Interviewer: Which surface does this antibody Fv cover?

Designer: It covers a patch of helices, strands and loop on the antibiotic biosynthesis monooxygenase from Leifsonia sp. LS1. The structures and binding changes here are all computational predictions, not observations.

Interviewer: The target sequence is: MTMSTTLIATFTARAGEGATVARLIATYADVVRSEPGNERFEPFTDAEDDHRFVVVESYRDDDAFAAHLEARANADFNTELLHHIVEPASVLQFLHPAGA

The starting antibody is: VH: EVQLQESGPSLVKPSQTLSLTCSVTGDSITSHENSWIRKFPGNKLEYMGYIDEDGDTFYHPSLKSRISITRDTSKNQYYLQLNSVTTEDTATYYCASLKQGVWGAGTTVTVSS VL: DIVLTQSPATLSVTPGDSVSLSCRASQSVQVYLHWYQQKSHESPRLLIKYAFFRISGIPSRFSGSGSGTDFTLSINSVETEDFGMYFCQQTLLHPQTFGGGTKLEIK

Backbone model:
């Protein structure tokens, strides 16, 4: 029995860098969606603050998520992202289905 | 099965260059990122740097002015050079393929006059 | 640099005890936290990667938990082969850093 790994990632673009972060995450999203074990990678901004990003992610199982963490594209994206966000790193929150 | 083994001098004088070799068997050094780590007396570990699959390097900022990591793909070896050593460089030096979780046995280097 | 603070520095136990080792990061490392065991005269051995993924071949009595800044390595029913040093390592930000270690020793 496999259990999907579901999480949200949040981060806030530095002042004036909203468009830059949006471009970085959009390009990266195409790469993540091509991973065999990725089920969902959907970037959003807060409806009232286009500098505040929320990414909804899902992976087939924990091994698929570990493979995502080990990918070179993930490391490259995170290294670049850190130059443009307020947080020291994106903030992760792992989720379970409500009603499980 | 990948194995790593460090070799080089056990004693180096201050101001000299420390040179170590990591010999890798069981896989090509061009298939993985290859690192150097050292453990000081008192069990403090320091990540020193790497050479990746493409031959590109990263060095710890505190060492960047005196460290060099190179490789010879025909010998399946990679190397550490640390210039201008002091007694504070006395440590056990490990080579490692960290993504595979494989470390060499370590070689103890004492810097002493 | 991200500082990893391990506690306690030394943990004295009897085989059969269950123990928890702490690693705290000075800022969030998400799940990029790994645990190693190092016995006397041996190289470090990777036990857990990414906070809670146990490496193949590592006994199930070892488990990891945590994310962000607070991480725990748990050993259920310590065996005589488990005594030695345990280190945490973060790989989220360069330079990668290690904790100061916890020595697990026989009481």
């Amino acid at each position: 029995m496999t259990m999907s790994t579901t999480l949200i990632a949040t981060f806030t673009a530095r002042a004036g860098e909203g468009a830059t972060v949006a471009r970085l995450i959009a390009t990266y999203a195409d790469v993540v969606r091509s991973e065999p074990g990725n089920e969902r990678f959907e970037p959003f901004t807060d409806a009232e603050d286009d500098h505040r990003f929320v990414v909804v992610e899902s992976y087939r199982d924990d091994d698929a998520f570990a493979a995502h963490l080990e990918a070179r594209a993930n490391a490259d994206f995170n290294t670049e992202l850190l130059h443009h966000i307020v947080e020291p790193a994106s903030v992760l929150q792992f989720l379970h289905p409500a009603g499980a | 099965e990948v194995q790593l083994q460090e070799s080089g001098p056990s004693l180096v004088k201050p101001s000299q260059t420390l040179s170590l070799t990591c010999s890798v068997t069981g896989d090509s050094i061009t298939s993985h990122e290859n690192s150097w780590i050292r453990k000081f007396p008192g069990n403090k570990l320091e990540y020193m740097g790497y050479i990746d699959e493409d031959g590109d390097t990263f060095y710890h900022p505190s060492l960047k002015s005196r460290i060099s990591i190179t490789r010879d793909t025909s010998k399946n070896q990679y190397y550490l050079q640390l210039n201008s050593v002091t007694t504070e460089d006395t440590a056990t030096y490990y080579c490692a393929s960290l993504k595979q979780g494989v470390w060499g046995a370590g070689t103890t280097v004492t810097v002493s006059s | 640099d991200i500082v990893l603070t391990q506690s306690p520095a030394t943990l004295s136990v009897t085989p059969g005890d269950s123990v928890s080792l702490s690693c705290r990061a000075s800022q969030s490392v998400q799940v990029y936290l790994h645990w190693y065991q190092q016995k006397s005269h041996e190289s470090p051995r990777l036990l857990i990667k990414y906070a809670f993924f146990r490496i193949s071949g590592i006994p199930s009595r070892f488990s990891g938990s945590g994310s962000g800044t607070d991480f725990t390595l748990s050993i259920n029913s310590v065996e005589t082969e488990d005594f030695g040093m345990y280190f945490c390592q973060q790989t989220l930000l360069h330079p990668q850093t290690f904790g100061g270690g916890t020595k697990l020793e026989i009481k």

Numbering is sequential along each chain, with antibody residues marked VH or VL. What happens with lysine in place of VL Tyr50?

Designer: It is disfavored by the calculation. The CDR-L2 tyrosine lies against target Leu69 and Glu70, whereas the lysine variant has no reliable binding geometry. A positive charge near Glu70 sounds attractive, but probably cannot substitute for the ring's broad surface.

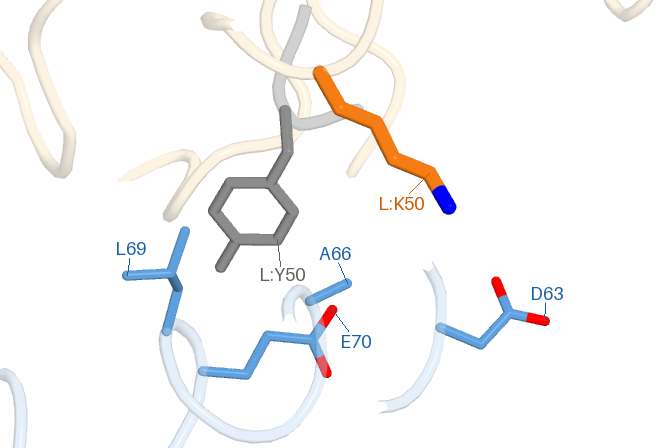
Lysine (orange) in place of VL Tyr50 (gray), with target Asp63, Ala66, Leu69 and Glu70 in blue. The close-ups each come from a single predicted structure, whose polar contacts are dashed; a bond that most other predictions lack is treated as absent in the text.

Interviewer: And arginine in place of VL Val31?

Designer: That is expected to reduce affinity. This CDR-L1 valine meets target Leu69 and Phe94, and with arginine the complex is uncertain. A long, charged side chain presumably suits that hydrophobic spot poorly.

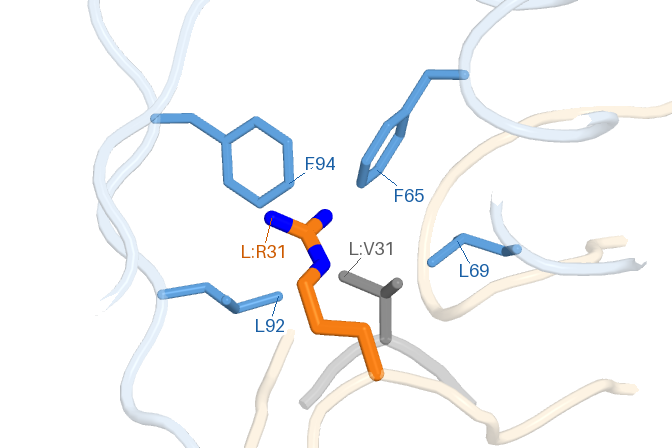
Arginine in place of VL Val31, with target Phe65, Leu69, Leu92 and Phe94.

Interviewer: What about isoleucine in place of VL Val29, together with glutamate in place of VL Gln30?

Designer: The pair is favored by the calculation and enters the running best. VL position 29 makes no steady target contact either way. VL Glu30 keeps glutamine's contacts with target Ala89 and Leu92 and its hydrogen bond to the Ser90 backbone, while the other bond to Ser90 gives way to packing. Nearby, VL Val31 gains contact with target Leu92, and VL Tyr32 a hydrogen bond to target Asn78. The loop may settle better, but neither replacement can be credited alone.

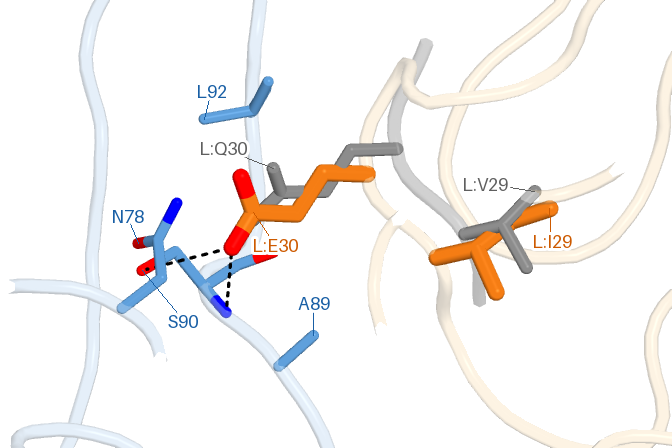
Isoleucine in place of VL Val29 and glutamate in place of VL Gln30, with target Asn78, Ala89, Ser90 and Leu92.

Interviewer: How does glutamine fare in place of VH Asp54?

Designer: Predicted affinity is about the same, so the running best stands. A salt bridge from CDR-H2 to target Arg72 becomes a hydrogen bond, suggesting the charge is dispensable.

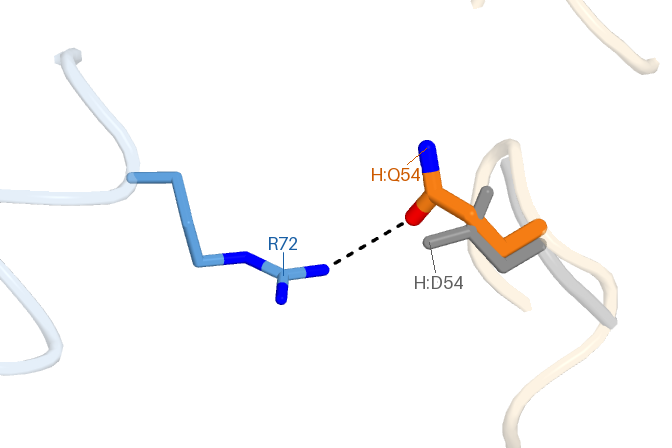
Glutamine in place of VH Asp54, with target Arg72.

Interviewer: And isoleucine in place of VH Asp54?

Designer: The calculation is again indifferent, and aspartate stays. Isoleucine loses the salt bridge and makes no lasting contact instead. The link to target Arg72 seems to add little, perhaps because water competes for those groups.

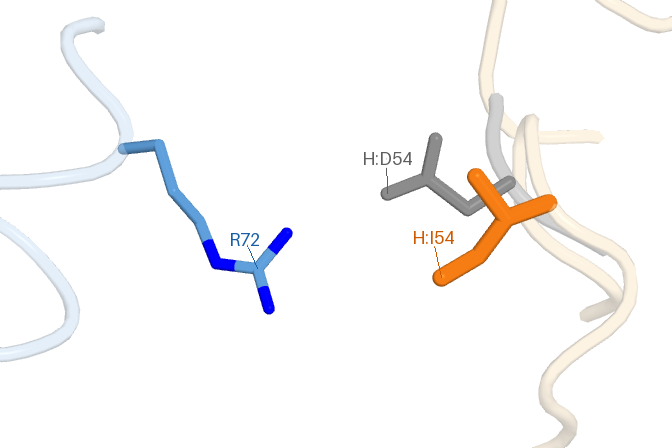
Isoleucine in place of VH Asp54, with target Arg72.

Interviewer: What comes of phenylalanine in place of VL Lys49, plus histidine in place of VL Leu92?

Designer: This step is strongly disfavored by the calculation, and neither is kept. The framework lysine forms a salt bridge with target Glu70, while the CDR-L3 leucine rests against target Asn78 and Leu82. With both replaced, the antibody cannot be placed confidently. The lost charge pair, the more polar histidine, or both could be responsible.

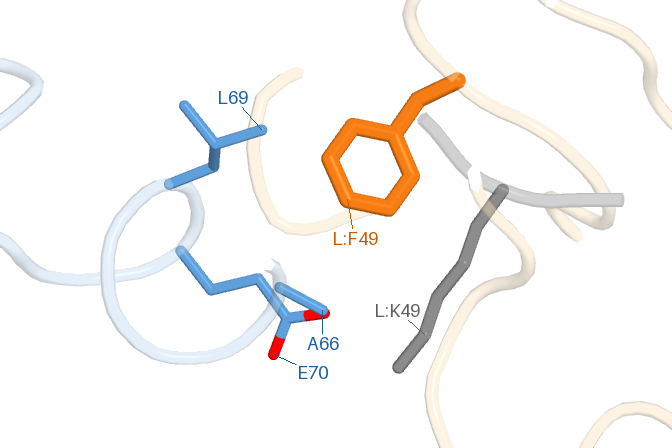
Phenylalanine in place of VL Lys49, with target Ala66, Leu69 and Glu70.

Interviewer: What about asparagine in place of VL Gln96?

Designer: Affinity is expected to hold roughly level, so glutamine remains. Neither amide consistently reaches the target, which may be why shortening it matters little.

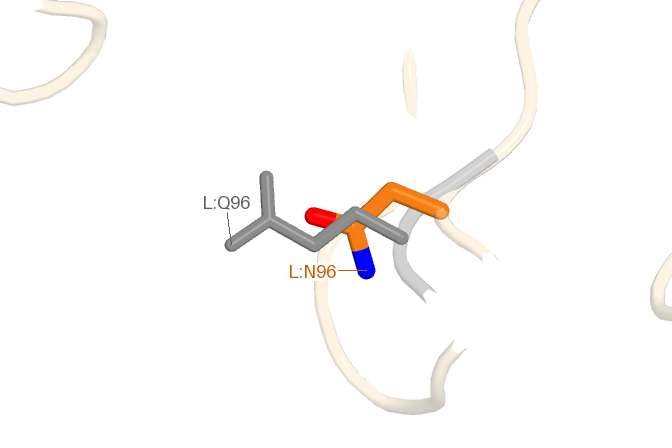
Asparagine in place of VL Gln96, with no target residue close enough to draw.

Interviewer: And aspartate in place of VL Leu93?

Designer: It is expected to reduce affinity sharply and is dropped. Leucine only grazes target Leu82, yet aspartate leaves no dependable model of the complex. So slight a contact does not explain the loss, though the charge might disturb CDR-L3.

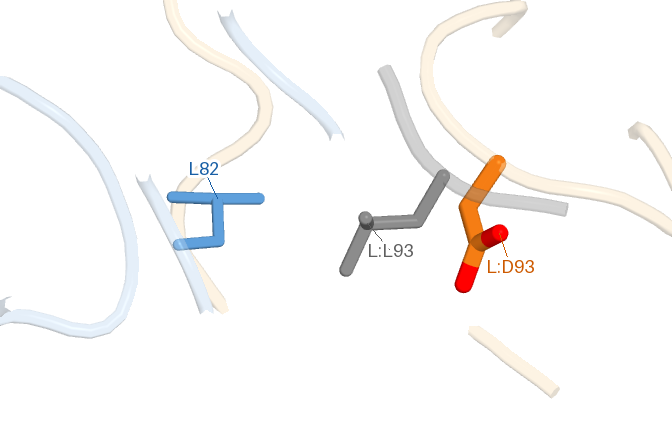
Aspartate in place of VL Leu93, with target Leu82.

Interviewer: How about isoleucine in place of VL Phe53?

Designer: That is expected to enhance affinity greatly, and it joins the running best. The ring touches target Asp62, Phe65 and Ala66, while isoleucine keeps only Asp62 and Ala66. VL Tyr50 gains contact with target Ala66, and VL Val31 loses target Leu69. A smaller side chain may let CDR-L2 sit better against the helix, although the contacts alone do not account for so large a gain.

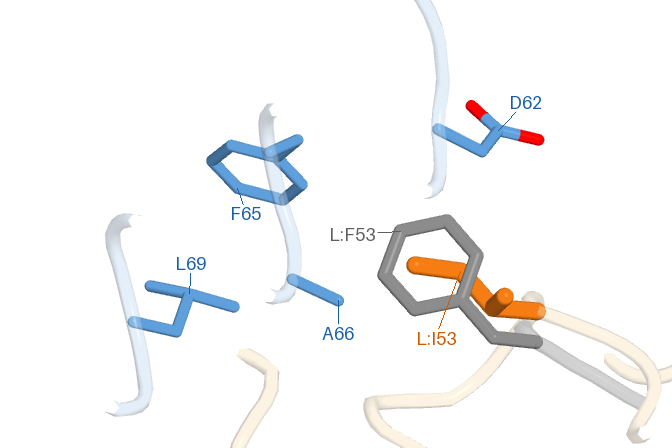
Isoleucine in place of VL Phe53, with target Asp62, Phe65, Ala66 and Leu69.

Interviewer: What does methionine do in place of VL Gln27?

Designer: The calculation shows no real preference, so glutamine stays. Both merely brush target Pro88. VL Tyr50 gains a hydrogen bond to target Glu70, but VL Glu30 loses its packing against target Ser90 and Leu92, and VL Tyr32 its bond to target Asn78. These shifts may offset one another.

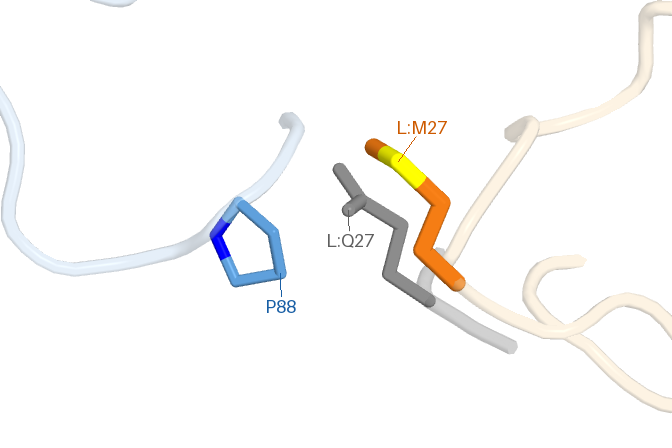
Methionine in place of VL Gln27, with target Pro88.

Interviewer: And tyrosine in place of VL Phe52?

Designer: Expected affinity is essentially unchanged, and phenylalanine is retained. Both rings lie against target Phe65 and Phe94. Tyrosine adds packing and a hydrogen bond with target Asp62, which may only repay the cost of taking its hydroxyl out of water.

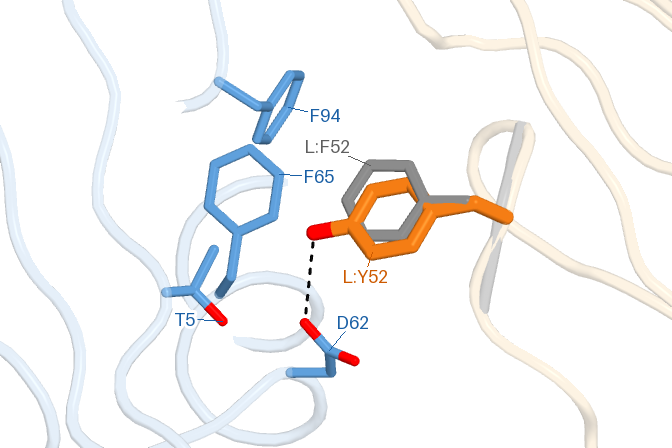
Tyrosine in place of VL Phe52, with target Thr5, Asp62, Phe65 and Phe94.

Interviewer: What about phenylalanine in place of VL Leu92?

Designer: Favored by the calculation, it becomes part of the running best. By this step the leucine just skims target Ala89, whereas phenylalanine nestles against both Leu82 and Ala89. The larger ring plausibly fills a hydrophobic gap. VL Tyr50 also gains a hydrogen bond to target Glu70, while VL Tyr32 loses its bond to target Asn78.

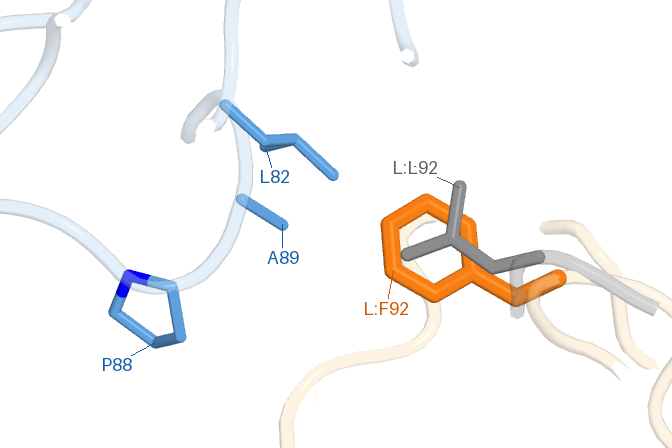
Phenylalanine in place of VL Leu92, with target Leu82, Pro88 and Ala89.

Interviewer: How does leucine fare in place of VL Phe52?

Designer: It is heavily disfavored by the calculation and set aside. Leucine keeps contact with target Phe94 but loses Phe65, although VL Val31 regains target Leu69. Spanning both target rings seems to take a broad aromatic side chain.

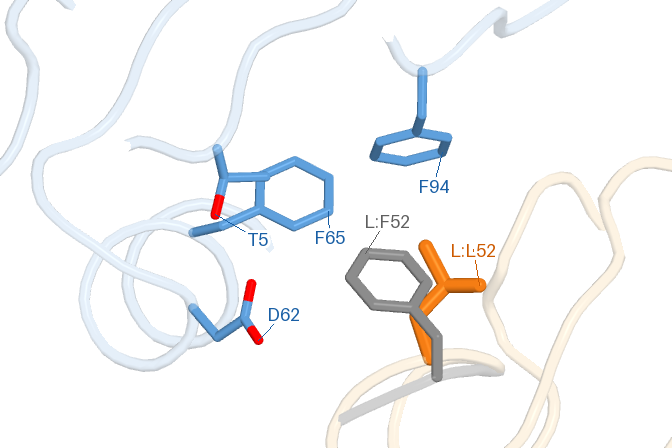
Leucine in place of VL Phe52, with target Thr5, Asp62, Phe65 and Phe94.

Interviewer: And histidine in place of VL Tyr32?

Designer: This replacement is expected to reduce affinity, so tyrosine stays. Histidine still meets target Leu69 but lacks the hydrogen bond to Asn74, probably because it is too short. The bond from VL Tyr50 to target Glu70 also disappears.

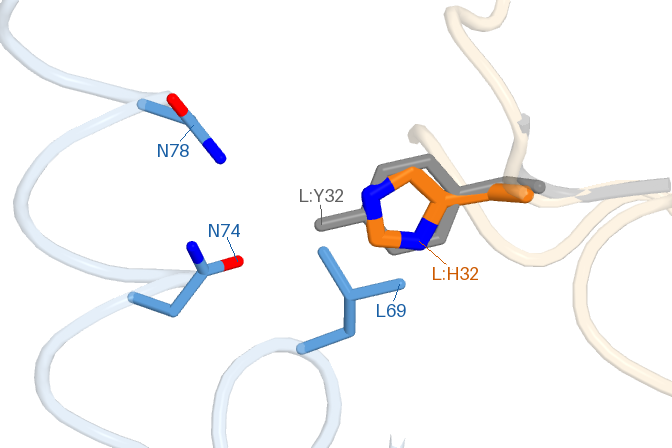
Histidine in place of VL Tyr32, with target Leu69, Asn74 and Asn78.

Interviewer: What happens with isoleucine in place of VL Phe52?

Designer: It is expected to reduce affinity greatly and is not kept. As with leucine, contact with target Phe94 survives, Phe65 is lost, and VL Val31 picks up target Leu69. Since tyrosine is tolerated here, the ring appears to matter beyond hydrophobicity alone.

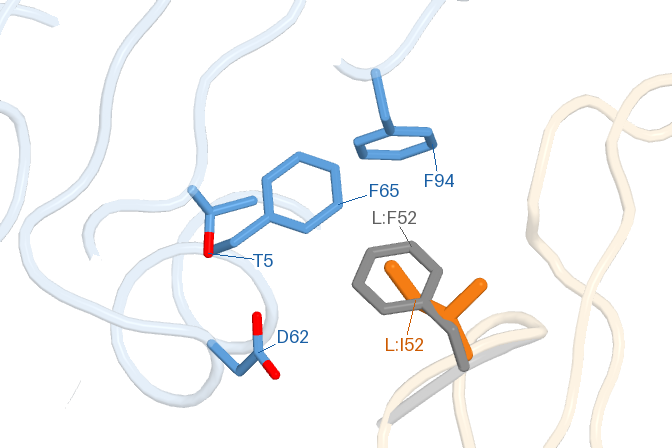
Isoleucine in place of VL Phe52, with target Thr5, Asp62, Phe65 and Phe94.

Interviewer: How about aspartate in place of VL Tyr32?

Designer: That is disfavored by the calculation, leaving the running best unchanged. Aspartate holds neither target Leu69 nor Asn74, and VL Tyr50 again loses its bond to target Glu70. It is probably too short and polar to do either of tyrosine's jobs.

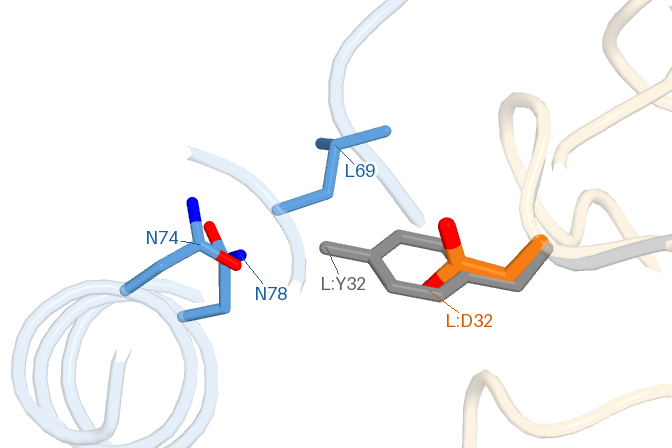
Aspartate in place of VL Tyr32, with target Leu69, Asn74 and Asn78.

Interviewer: Which design comes out best overall?

Designer: The one carrying VL Ile29, Glu30, Ile53 and Phe92, with VH unchanged. Together these replacements are expected to enhance affinity greatly over the start, and the interface is confidently predicted.

Its sequence is: VH: EVQLQESGPSLVKPSQTLSLTCSVTGDSITSHENSWIRKFPGNKLEYMGYIDEDGDTFYHPSLKSRISITRDTSKNQYYLQLNSVTTEDTATYYCASLKQGVWGAGTTVTVSS VL: DIVLTQSPATLSVTPGDSVSLSCRASQSIEVYLHWYQQKSHESPRLLIKYAFIRISGIPSRFSGSGSGTDFTLSINSVETEDFGMYFCQQTFLHPQTFGGGTKLEIK

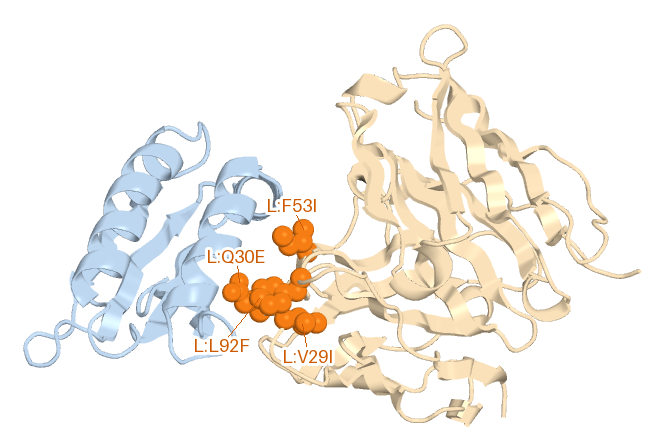
The whole final complex, with the target pale blue, the binder pale orange and side chains that differ from the start as orange spheres.

Interviewer: So what does this target want from a binder?

Designer: The predictions favor an interface carried by VL. They prefer an aromatic ring at VL 52 across target Phe65 and Phe94, with a compact valine at VL 31 sharing that patch. Along the helices, they favor VL Tyr32 reaching target Leu69 and Asn74, and VL Tyr50 meeting target Glu70, which also pairs with VL Lys49. Preferred size depends on the site: isoleucine over phenylalanine at VL 53, but phenylalanine over leucine at VL 92. VL Glu30, favored in company with Ile29, holds the target Ser90 backbone.

The replacements at VH 54, VL 27 and VL 96 make little predicted difference. The calculation argues against aliphatic side chains at VL 52, histidine at VL 32, the pairing of VL Phe49 with His92, and the charged residues tried at VL 31, 32, 50 and 93.